The target is a pectinesterase inhibitor domain-containing protein from Amygdaloideae, possibly a single domain of it: MDANLIAQTCNQTPYPDLCVSTLQSDPRSAKADVKGLGIIMVDAVRAKAREANLQVEELIDREPGNTPATNCRLNYSDIFHLHIPDAVEAFPKDDYKSVELAMTNVVTNADSCERGFSGGSPFKDESQALHDVAYVAAAIAKVLRS

The starting design is a 70-residue minibinder: MSEEILAQIKALFPDRDPDSIPDYDDGPITESDEELLQAVLDGEAPDDEEGKKNVFENAVDALRKLEKSQ

In silico complex, binder last:
């Protein structure tokens, strides 16, 4: 267990406590280098995106004409089908600039979804959780670029 | 091997349904995926609910990648 590496990596992110708790909850972190920590964080991004997208789809089912929710669906489609795959494919190439860009695009997608709702969406907490882990993932990729 | 891993996922996460996880088709299995599946086989699971959710979903995804590679 390398608690020192986790702390050093997470202290370079905008959400150090979230970063630490996320990484420590994954059994792979015990033997991970910083690249491995980045991979774990992208997996956490996927999980948070799934959580938020379930809320988006529930809202659309209940309110089929909800234009802001339809915009969120489009943003989440980009997350699942473009940005997460881009990050996953970039890690074995050590292309951390592409990882950072992909996770930054996830942050932008979460914000775009929320901007469509006056006063915030019914799933704002899920959007915020996704935003925060994606921002951490991008910050770890920035560390790896250095 | 896949049946053994699935049984262990169900044992470690009895409150969760593997069939509830959409297939995102994330490409080929990676070494990190294999490490996660081995940790699951060894009975390693987090104590907190957020960690359980994350590990469960990632293990199901990794298992699907493993099945596609065979």
């Amino acid at each position: 267990m390398d608690a020192n590496l986790i702390a050093q990596t997470c202290n370079q992110t905008p959400y150090p406590d979230l970063c630490v708790s996320t990484l420590q909850s994954d059994p792979r972190s015990a033997k991970a280098d910083v690249k491995g920590l980045g991979i774990i964080m992208v997996d956490a991004v996927r999980a948070k995106a799934r959580e938020a997208n379930l809320q988006v789809e529930e809202l659309i089912d209940r309110e089929p004409g909800n234009t802001p929710a339809t915009n969120c669906r489009l943003n989440y489609s980009d997350i699942f089908h473009l940005h997460i795959p881009d990050a996953v494919e970039a890690f074995p190439k050590d292309d951390y600039k592409s990882v950072e860009l992909a996770m930054t695009n996830v942050v932008t997608n979460a914000d775009s979804c929320e901007r469509g709702f006056s006063g915030g969406s019914p799933f704002k907490d899920e959007s915020q959780a996704l935003h925060d882990v994606a921002y951490v993932a991008a910050a770890i990729a920035k560390v790896l670029r250095s | 091997m896949s049946e053994e891993i699935l049984a262990q996922i169900k044992a470690l996460f009895p409150d969760r349904d593997p069939d509830s996880i959409p297939d995102y088709d994330d490409g080929p299995i990676t070494e990190s995926d294999e490490e996660l599946l081995q940790a699951v086989l060894d009975g390693e699971a987090p104590d907190d609910e957020e960690g359980k959710k994350n590990v469960f979903e990632n293990a199901v995804d990794a298992l699907r990648k493993l099945e596609k590679s065979q």

The site is largely helical. The binder's second helix and the following loop sit against target S25, P27 and R28, while its third helix and an earlier loop face a charged stretch including target D43, R46, K48, R50 and E51. All structures and binding outcomes here come from computation, and none has been measured. Each candidate is built from, and compared with, the best design so far, called the reference.

Problem: What happens to binding with P to Y at position 46?

Solution: It is predicted to go down. Binder P46 rests against target S25, and the tyrosine candidate has no reliable placement. Proline's rigid ring may help shape this loop.

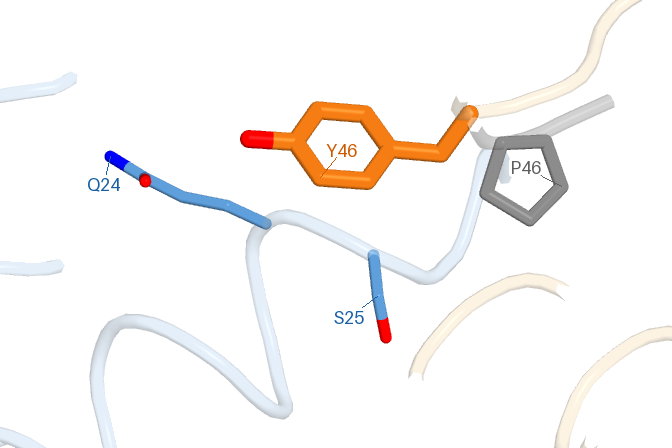
P to Y at position 46 near target Q24 and S25, with the old side chain gray, the new one orange and target residues blue. These views use one predicted model apiece and draw its polar contacts as dashes; the text goes by what most predictions agree on, which may be fewer bonds.

Problem: Do Y to W at position 24 and D to Y at position 61 help or hurt?

Solution: They hurt predicted binding. Binder loop residue Y24 lies against target R50 and F80, and D61, in the third helix, forms a salt bridge with R50. The new contacts are uncertain, but tyrosine cannot replace that charge pairing.

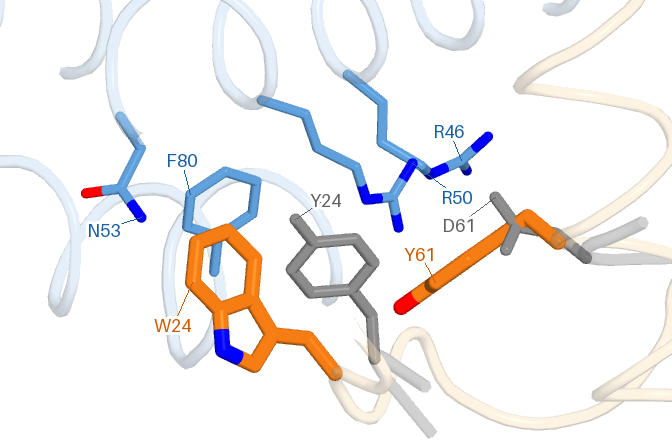
Y to W at position 24 and D to Y at position 61, near target R46, R50 and F80.

Problem: Would V to I at position 55 with A to G at position 59 be preferred over the reference?

Solution: No, the reference is expected to bind far better. Binder V55 only grazes target S25, D26 and P27, and binder A59 has no consistent contact, yet the candidate cannot be placed reliably. Flexible glycine or bulkier isoleucine may disturb the third helix itself.

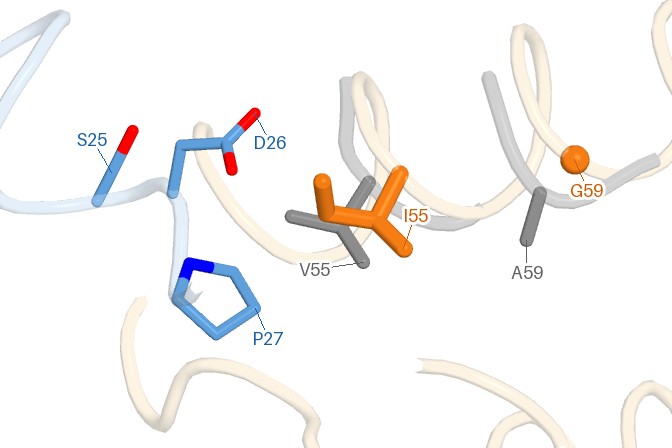
V to I at position 55 and A to G at position 59, with target S25, D26 and P27.

Problem: Do D to N at position 48 and K to R at position 53 tighten or loosen the modelled complex?

Solution: They tighten it, and both enter the reference. Binder loop position 48 brushes target S25 before and after. In the third helix, R53 keeps lysine's packing and salt bridge with target E51, though it approaches the like charge of target K48. Elsewhere, binder D26 gains contact with target P85 and binder E57 with target A47, while binder D61 loses its bridge to target R50. Arginine's broad charged group may suit E51, but neither substitution is tested alone.

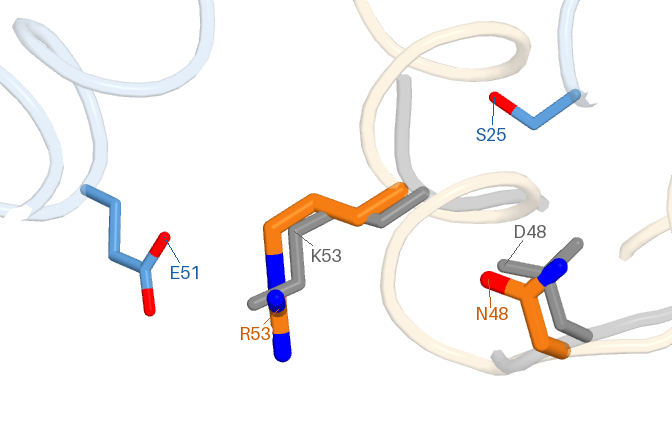
D to N at position 48 and K to R at position 53, near target S25 and E51.

Problem: Is binding enhanced by N to D at position 58?

Solution: No, predicted binding is greatly diminished. Binder N58, in the third helix, sits against target D43. Aspartate is nearly the same size but negative, so repulsion plausibly explains why no convincing complex emerges.

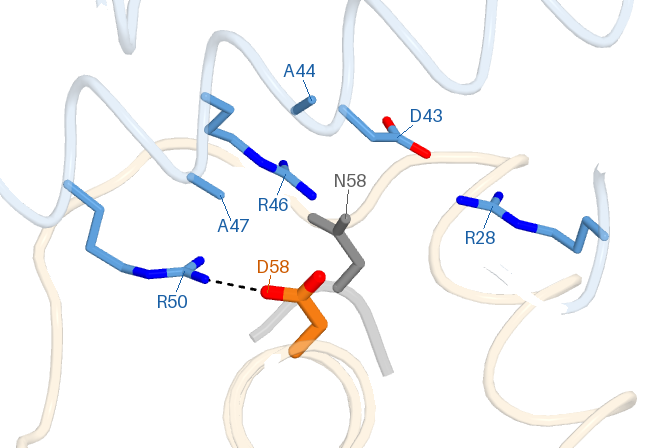
N to D at position 58, near target R28, D43 and R46.

Problem: Does K to Q at position 65 reduce affinity?

Solution: Yes, predicted affinity drops sharply. Binder K65, in the third helix, lies near the positive target R46, so a neutral replacement might seem helpful. Instead the binding arrangement becomes uncertain, a result the contacts do not explain.

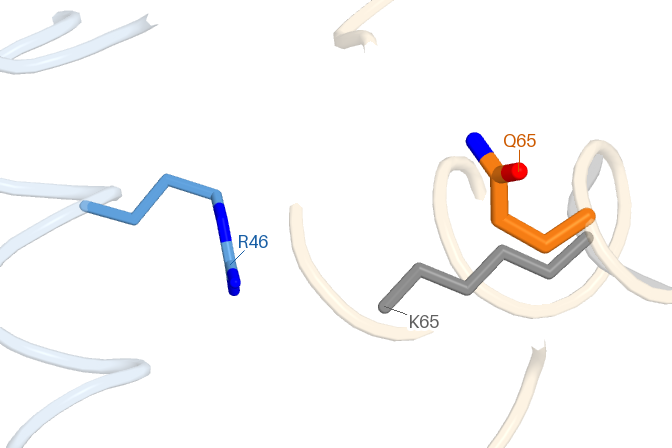
K to Q at position 65, overlaid on the reference pose near target R46.

Problem: What happens to binding with D to Q at position 26 and K to E at position 65?

Solution: It is predicted to fall steeply, leaving no dependable pose. Binder loop residue D26 bridges to target R46 and touches target P85. Glutamine removes that negative charge, and putting one at binder position 65, also near R46, does not rescue the candidate.

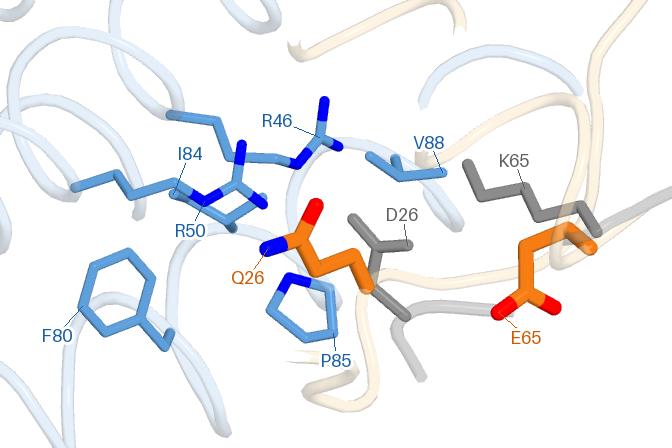
D to Q at position 26 and K to E at position 65, overlaid on the reference pose near target R46 and P85.

Problem: Do E to Q at position 44 and E to F at position 50 help or hurt?

Solution: They hurt badly in the prediction. Binder loop residue E44 leans on target P27, while E50, in the third helix, pairs with target K48. The new contacts are unresolved, but losing that salt bridge may contribute.

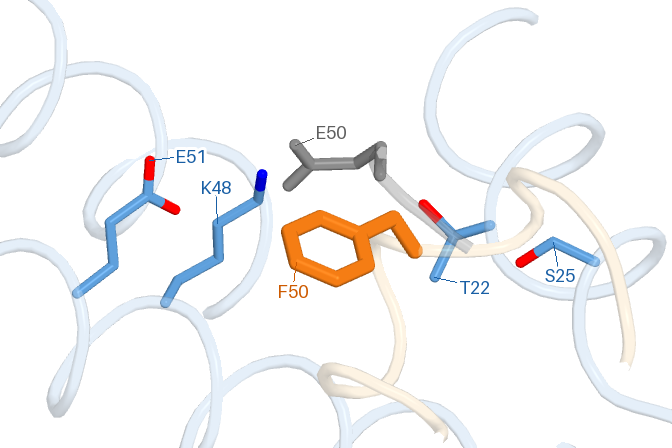
E to F at position 50, overlaid on the reference pose near target K48 and E51.

Problem: Would Y to V at position 24 with E to W at position 50 be preferred?

Solution: No, the reference is predicted to bind much better. The candidate lacks a trustworthy pose. Valine offers less surface than tyrosine to target R50 and F80, and tryptophan cannot form a salt bridge with target K48; either could matter.

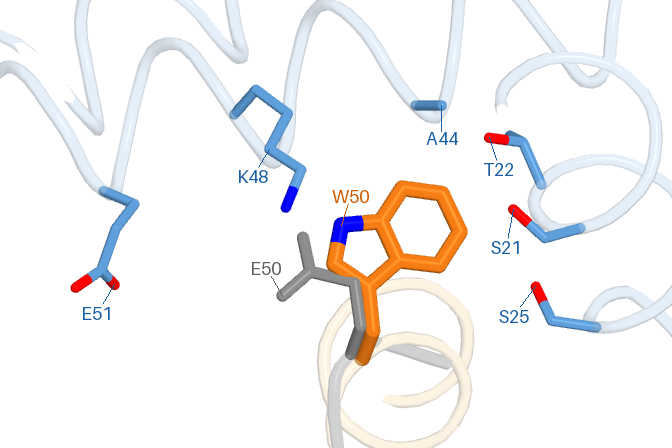
E to W at position 50, near target S25, K48 and E51.

Problem: Do R to K at position 53 and E to R at position 57 tighten or loosen the modelled complex?

Solution: They loosen it greatly, and no clear placement remains. Lysine at binder position 53 pairs with target E51 in the starting design, as arginine does now, so suspicion falls more on 57. There, an acid bridging to target R50 becomes a positive residue that probably repels it.

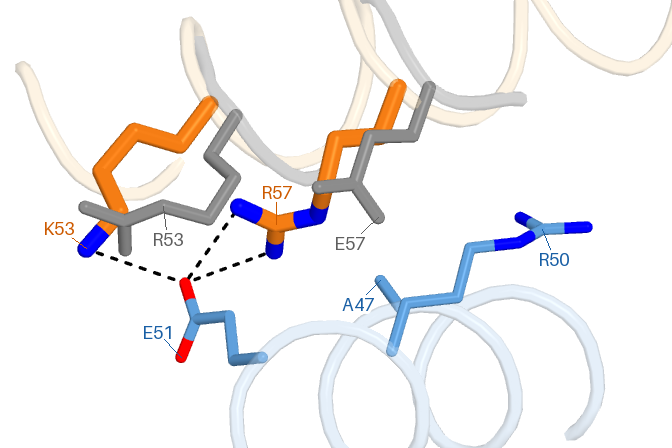
R to K at position 53 and E to R at position 57, near target A47, R50 and E51.

Problem: Is binding enhanced by L to F at position 36 and E to V at position 44?

Solution: No, computed binding is much diminished. Binder L36, in the second helix, nestles against target P27 and R28, and binder E44 also meets P27. An aromatic ring or a branched loop residue may fit poorly here, though the new geometry is uncertain.

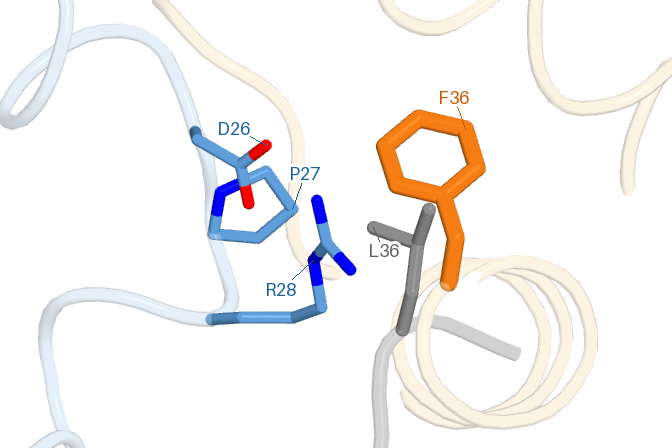
L to F at position 36, near target D26, P27 and R28.

Problem: Do E to V at position 57 and N to H at position 58 reduce affinity?

Solution: Yes, by a large predicted margin. Binder E57 touches target A47 and bridges to R50, while binder N58 meets target D43. Valine forfeits the charge and histidine adds bulk, either of which may explain the lack of a settled pose.

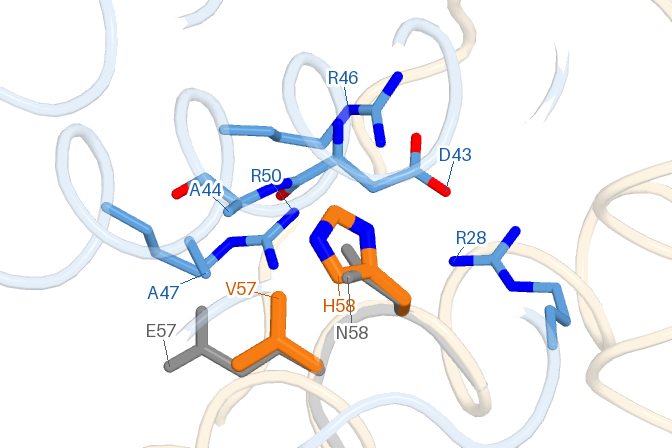
E to V at position 57 and N to H at position 58, overlaid on the reference pose near target D43, A47 and R50.

Problem: What happens to binding with I to V at position 21 and N to Q at position 58?

Solution: It is expected to go down. Binder Q58 stays against target D43 and adds a hydrogen bond to target R28, but the shorter loop residue V21 loses isoleucine's contact with target R50. Binder D26 and E57 also lose their packing against target P85 and A47, respectively. These losses seem to outweigh the new bond.

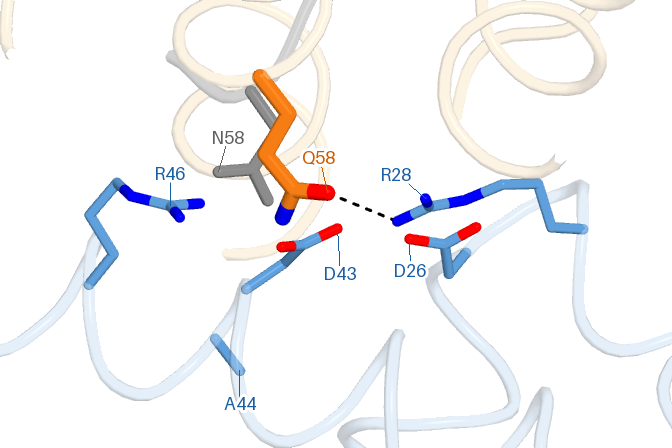
N to Q at position 58, near target R28 and D43.

Problem: Do L to E at position 36 and E to F at position 44 help or hurt?

Solution: They hurt predicted binding severely, with no reliable complex. Both original residues touch target P27, and binder L36 also meets target R28. Despite that nearby arginine, glutamate may be a poor substitute for nonpolar packing, and phenylalanine may crowd the loop.

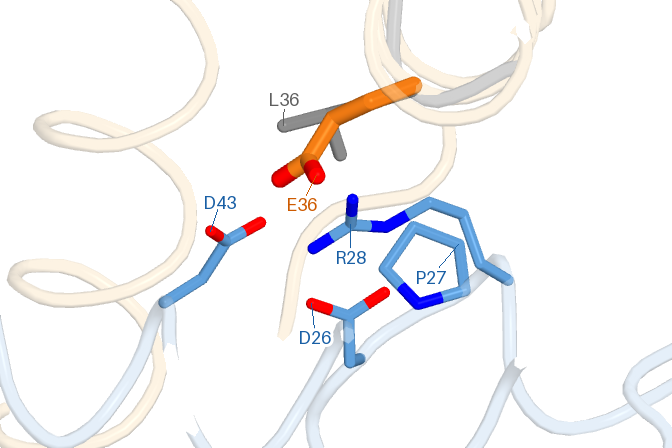
L to E at position 36, overlaid on the reference pose near target P27, R28 and D43.

Problem: Would E to A at position 44 with N to L at position 54 be preferred?

Solution: Yes, it is predicted to bind far better and becomes the reference. Alanine keeps the binder loop against target P27. In the third helix, position 54 shifts its contact from target A47 to target A44. Nonpolar side chains plausibly suit these proline and alanine surfaces, though the credit belongs to the pair.

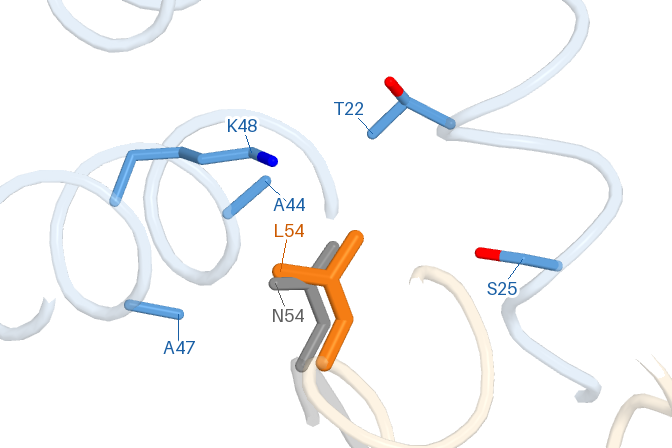
N to L at position 54, near target A44, A47 and K48.

Problem: Does D to N at position 42 tighten or loosen the modelled complex?

Solution: Neither; it is about the same, and the reference stays. This position in the binder's second helix makes no lasting target contact with either side chain.

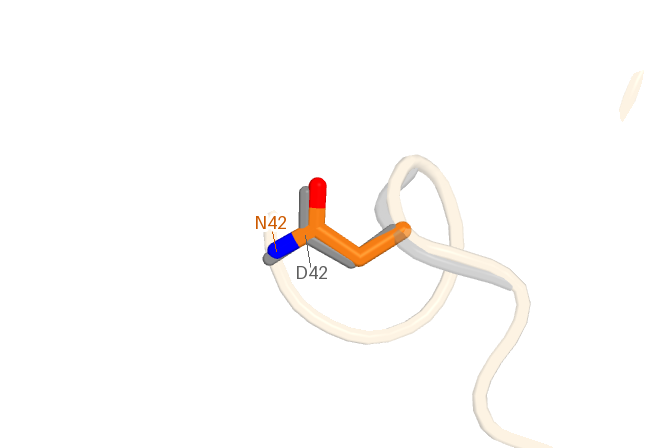
D to N at position 42, with no target residue close enough to draw.

Problem: Is binding enhanced by L to D at position 54 and N to Q at position 58?

Solution: No, predicted binding is sharply diminished and the pose uncertain. Aspartate puts a charge where binder L54 meets target A44, which is probably costly. Lengthening binder N58, beside target D43, may also contribute.

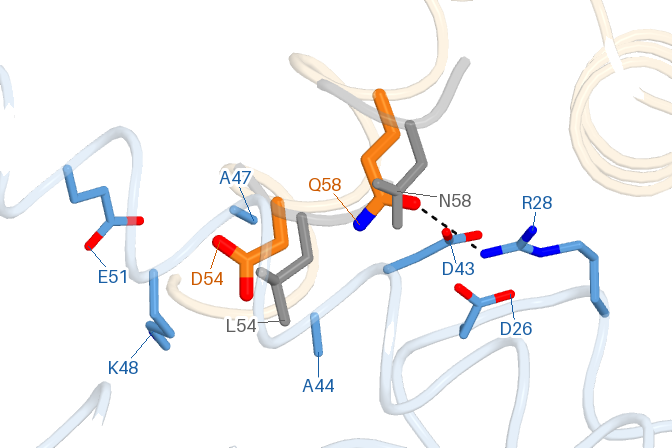
L to D at position 54 and N to Q at position 58, near target D43, A44 and A47.

Problem: Does Y to D at position 24 reduce affinity?

Solution: No, it raises predicted affinity and joins the reference. Binder Y24 lies against target R46, R50 and F80; aspartate trades this for a salt bridge to R50, and binder D61 regains its own. Binder S20 loses a backbone hydrogen bond to R50, and binder I21 and L54 lose their packing on target R50 and A44, respectively. Charge pairing appears to be worth more here than aromatic bulk.

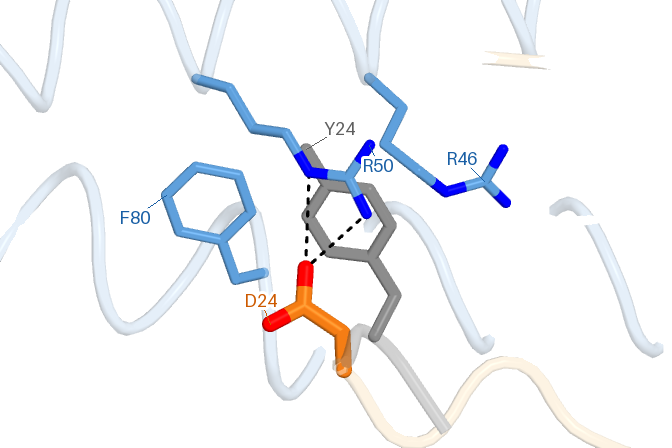
Y to D at position 24, near target R46, R50 and F80.

Problem: What happens to binding with P to E at position 22 and D to Q at position 61?

Solution: It is predicted to go down. Binder loop residue P22 rests on target R50 and binder D61 bridges to it, but their replacements only skim it. Binder I21 regains R50, and binder D24 and D25 pick up target R46. However, binder D26 loses its bridge to R46 and binder N58 leaves target D43. The lost salt bridges may outweigh the gains.

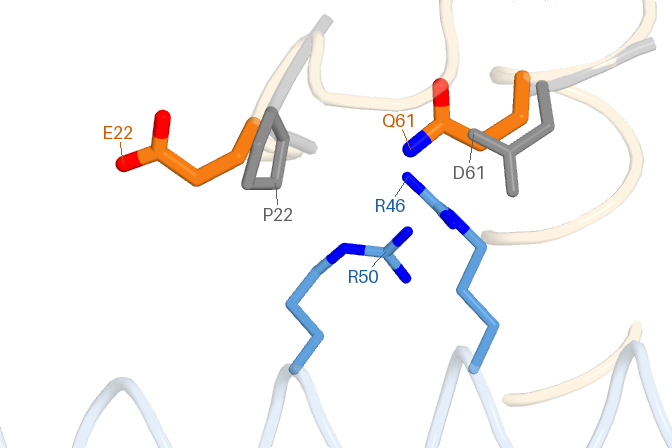
P to E at position 22 and D to Q at position 61, near target R46 and R50.

The best design overall carries Y to D at position 24, E to A at 44, D to N at 48, K to R at 53 and N to L at 54. It has a confidently modelled interface and is predicted to bind far better than the start: MSEEILAQIKALFPDRDPDSIPDDDDGPITESDEELLQAVLDGAAPDNEEGKRLVFENAVDALRKLEKSQ

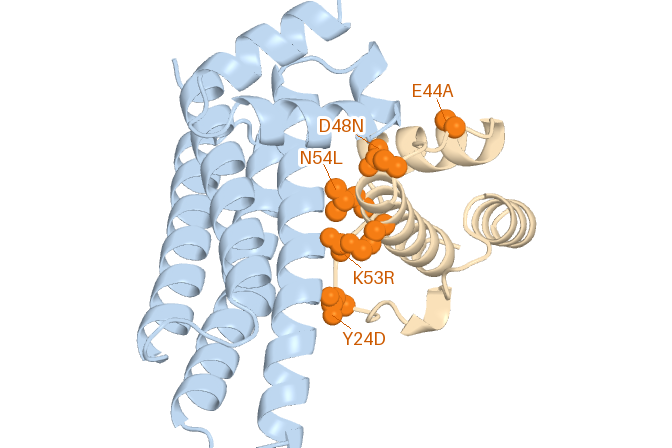
The whole final complex, with the target pale blue, the binder pale orange and side chains that differ from the start as orange spheres.

So what does this target want? The predictions favor acids facing its positive residues: binder D24, E57 and D61 around target R50, binder D26 at target R46, and binder E50 at target K48. Binder R53 supplies the opposite charge for target E51. They also favor modestly sized nonpolar side chains: binder L36, A39 and A44 around target P27, leucine at binder position 54, and binder prolines 22 and 46 against target R50 and S25. Beside target D43, the preferred binder residue is the neutral N58.

The predictions argue against an acid at binder position 58, tyrosine at 46, and replacing K65, even though its charge looks misplaced. On the less direct evidence of paired substitutions, they also discourage removing the salt-bridging acids, putting acids at 36 or 54, adding aromatic bulk around target P27, and placing glycine at 59 in the third helix.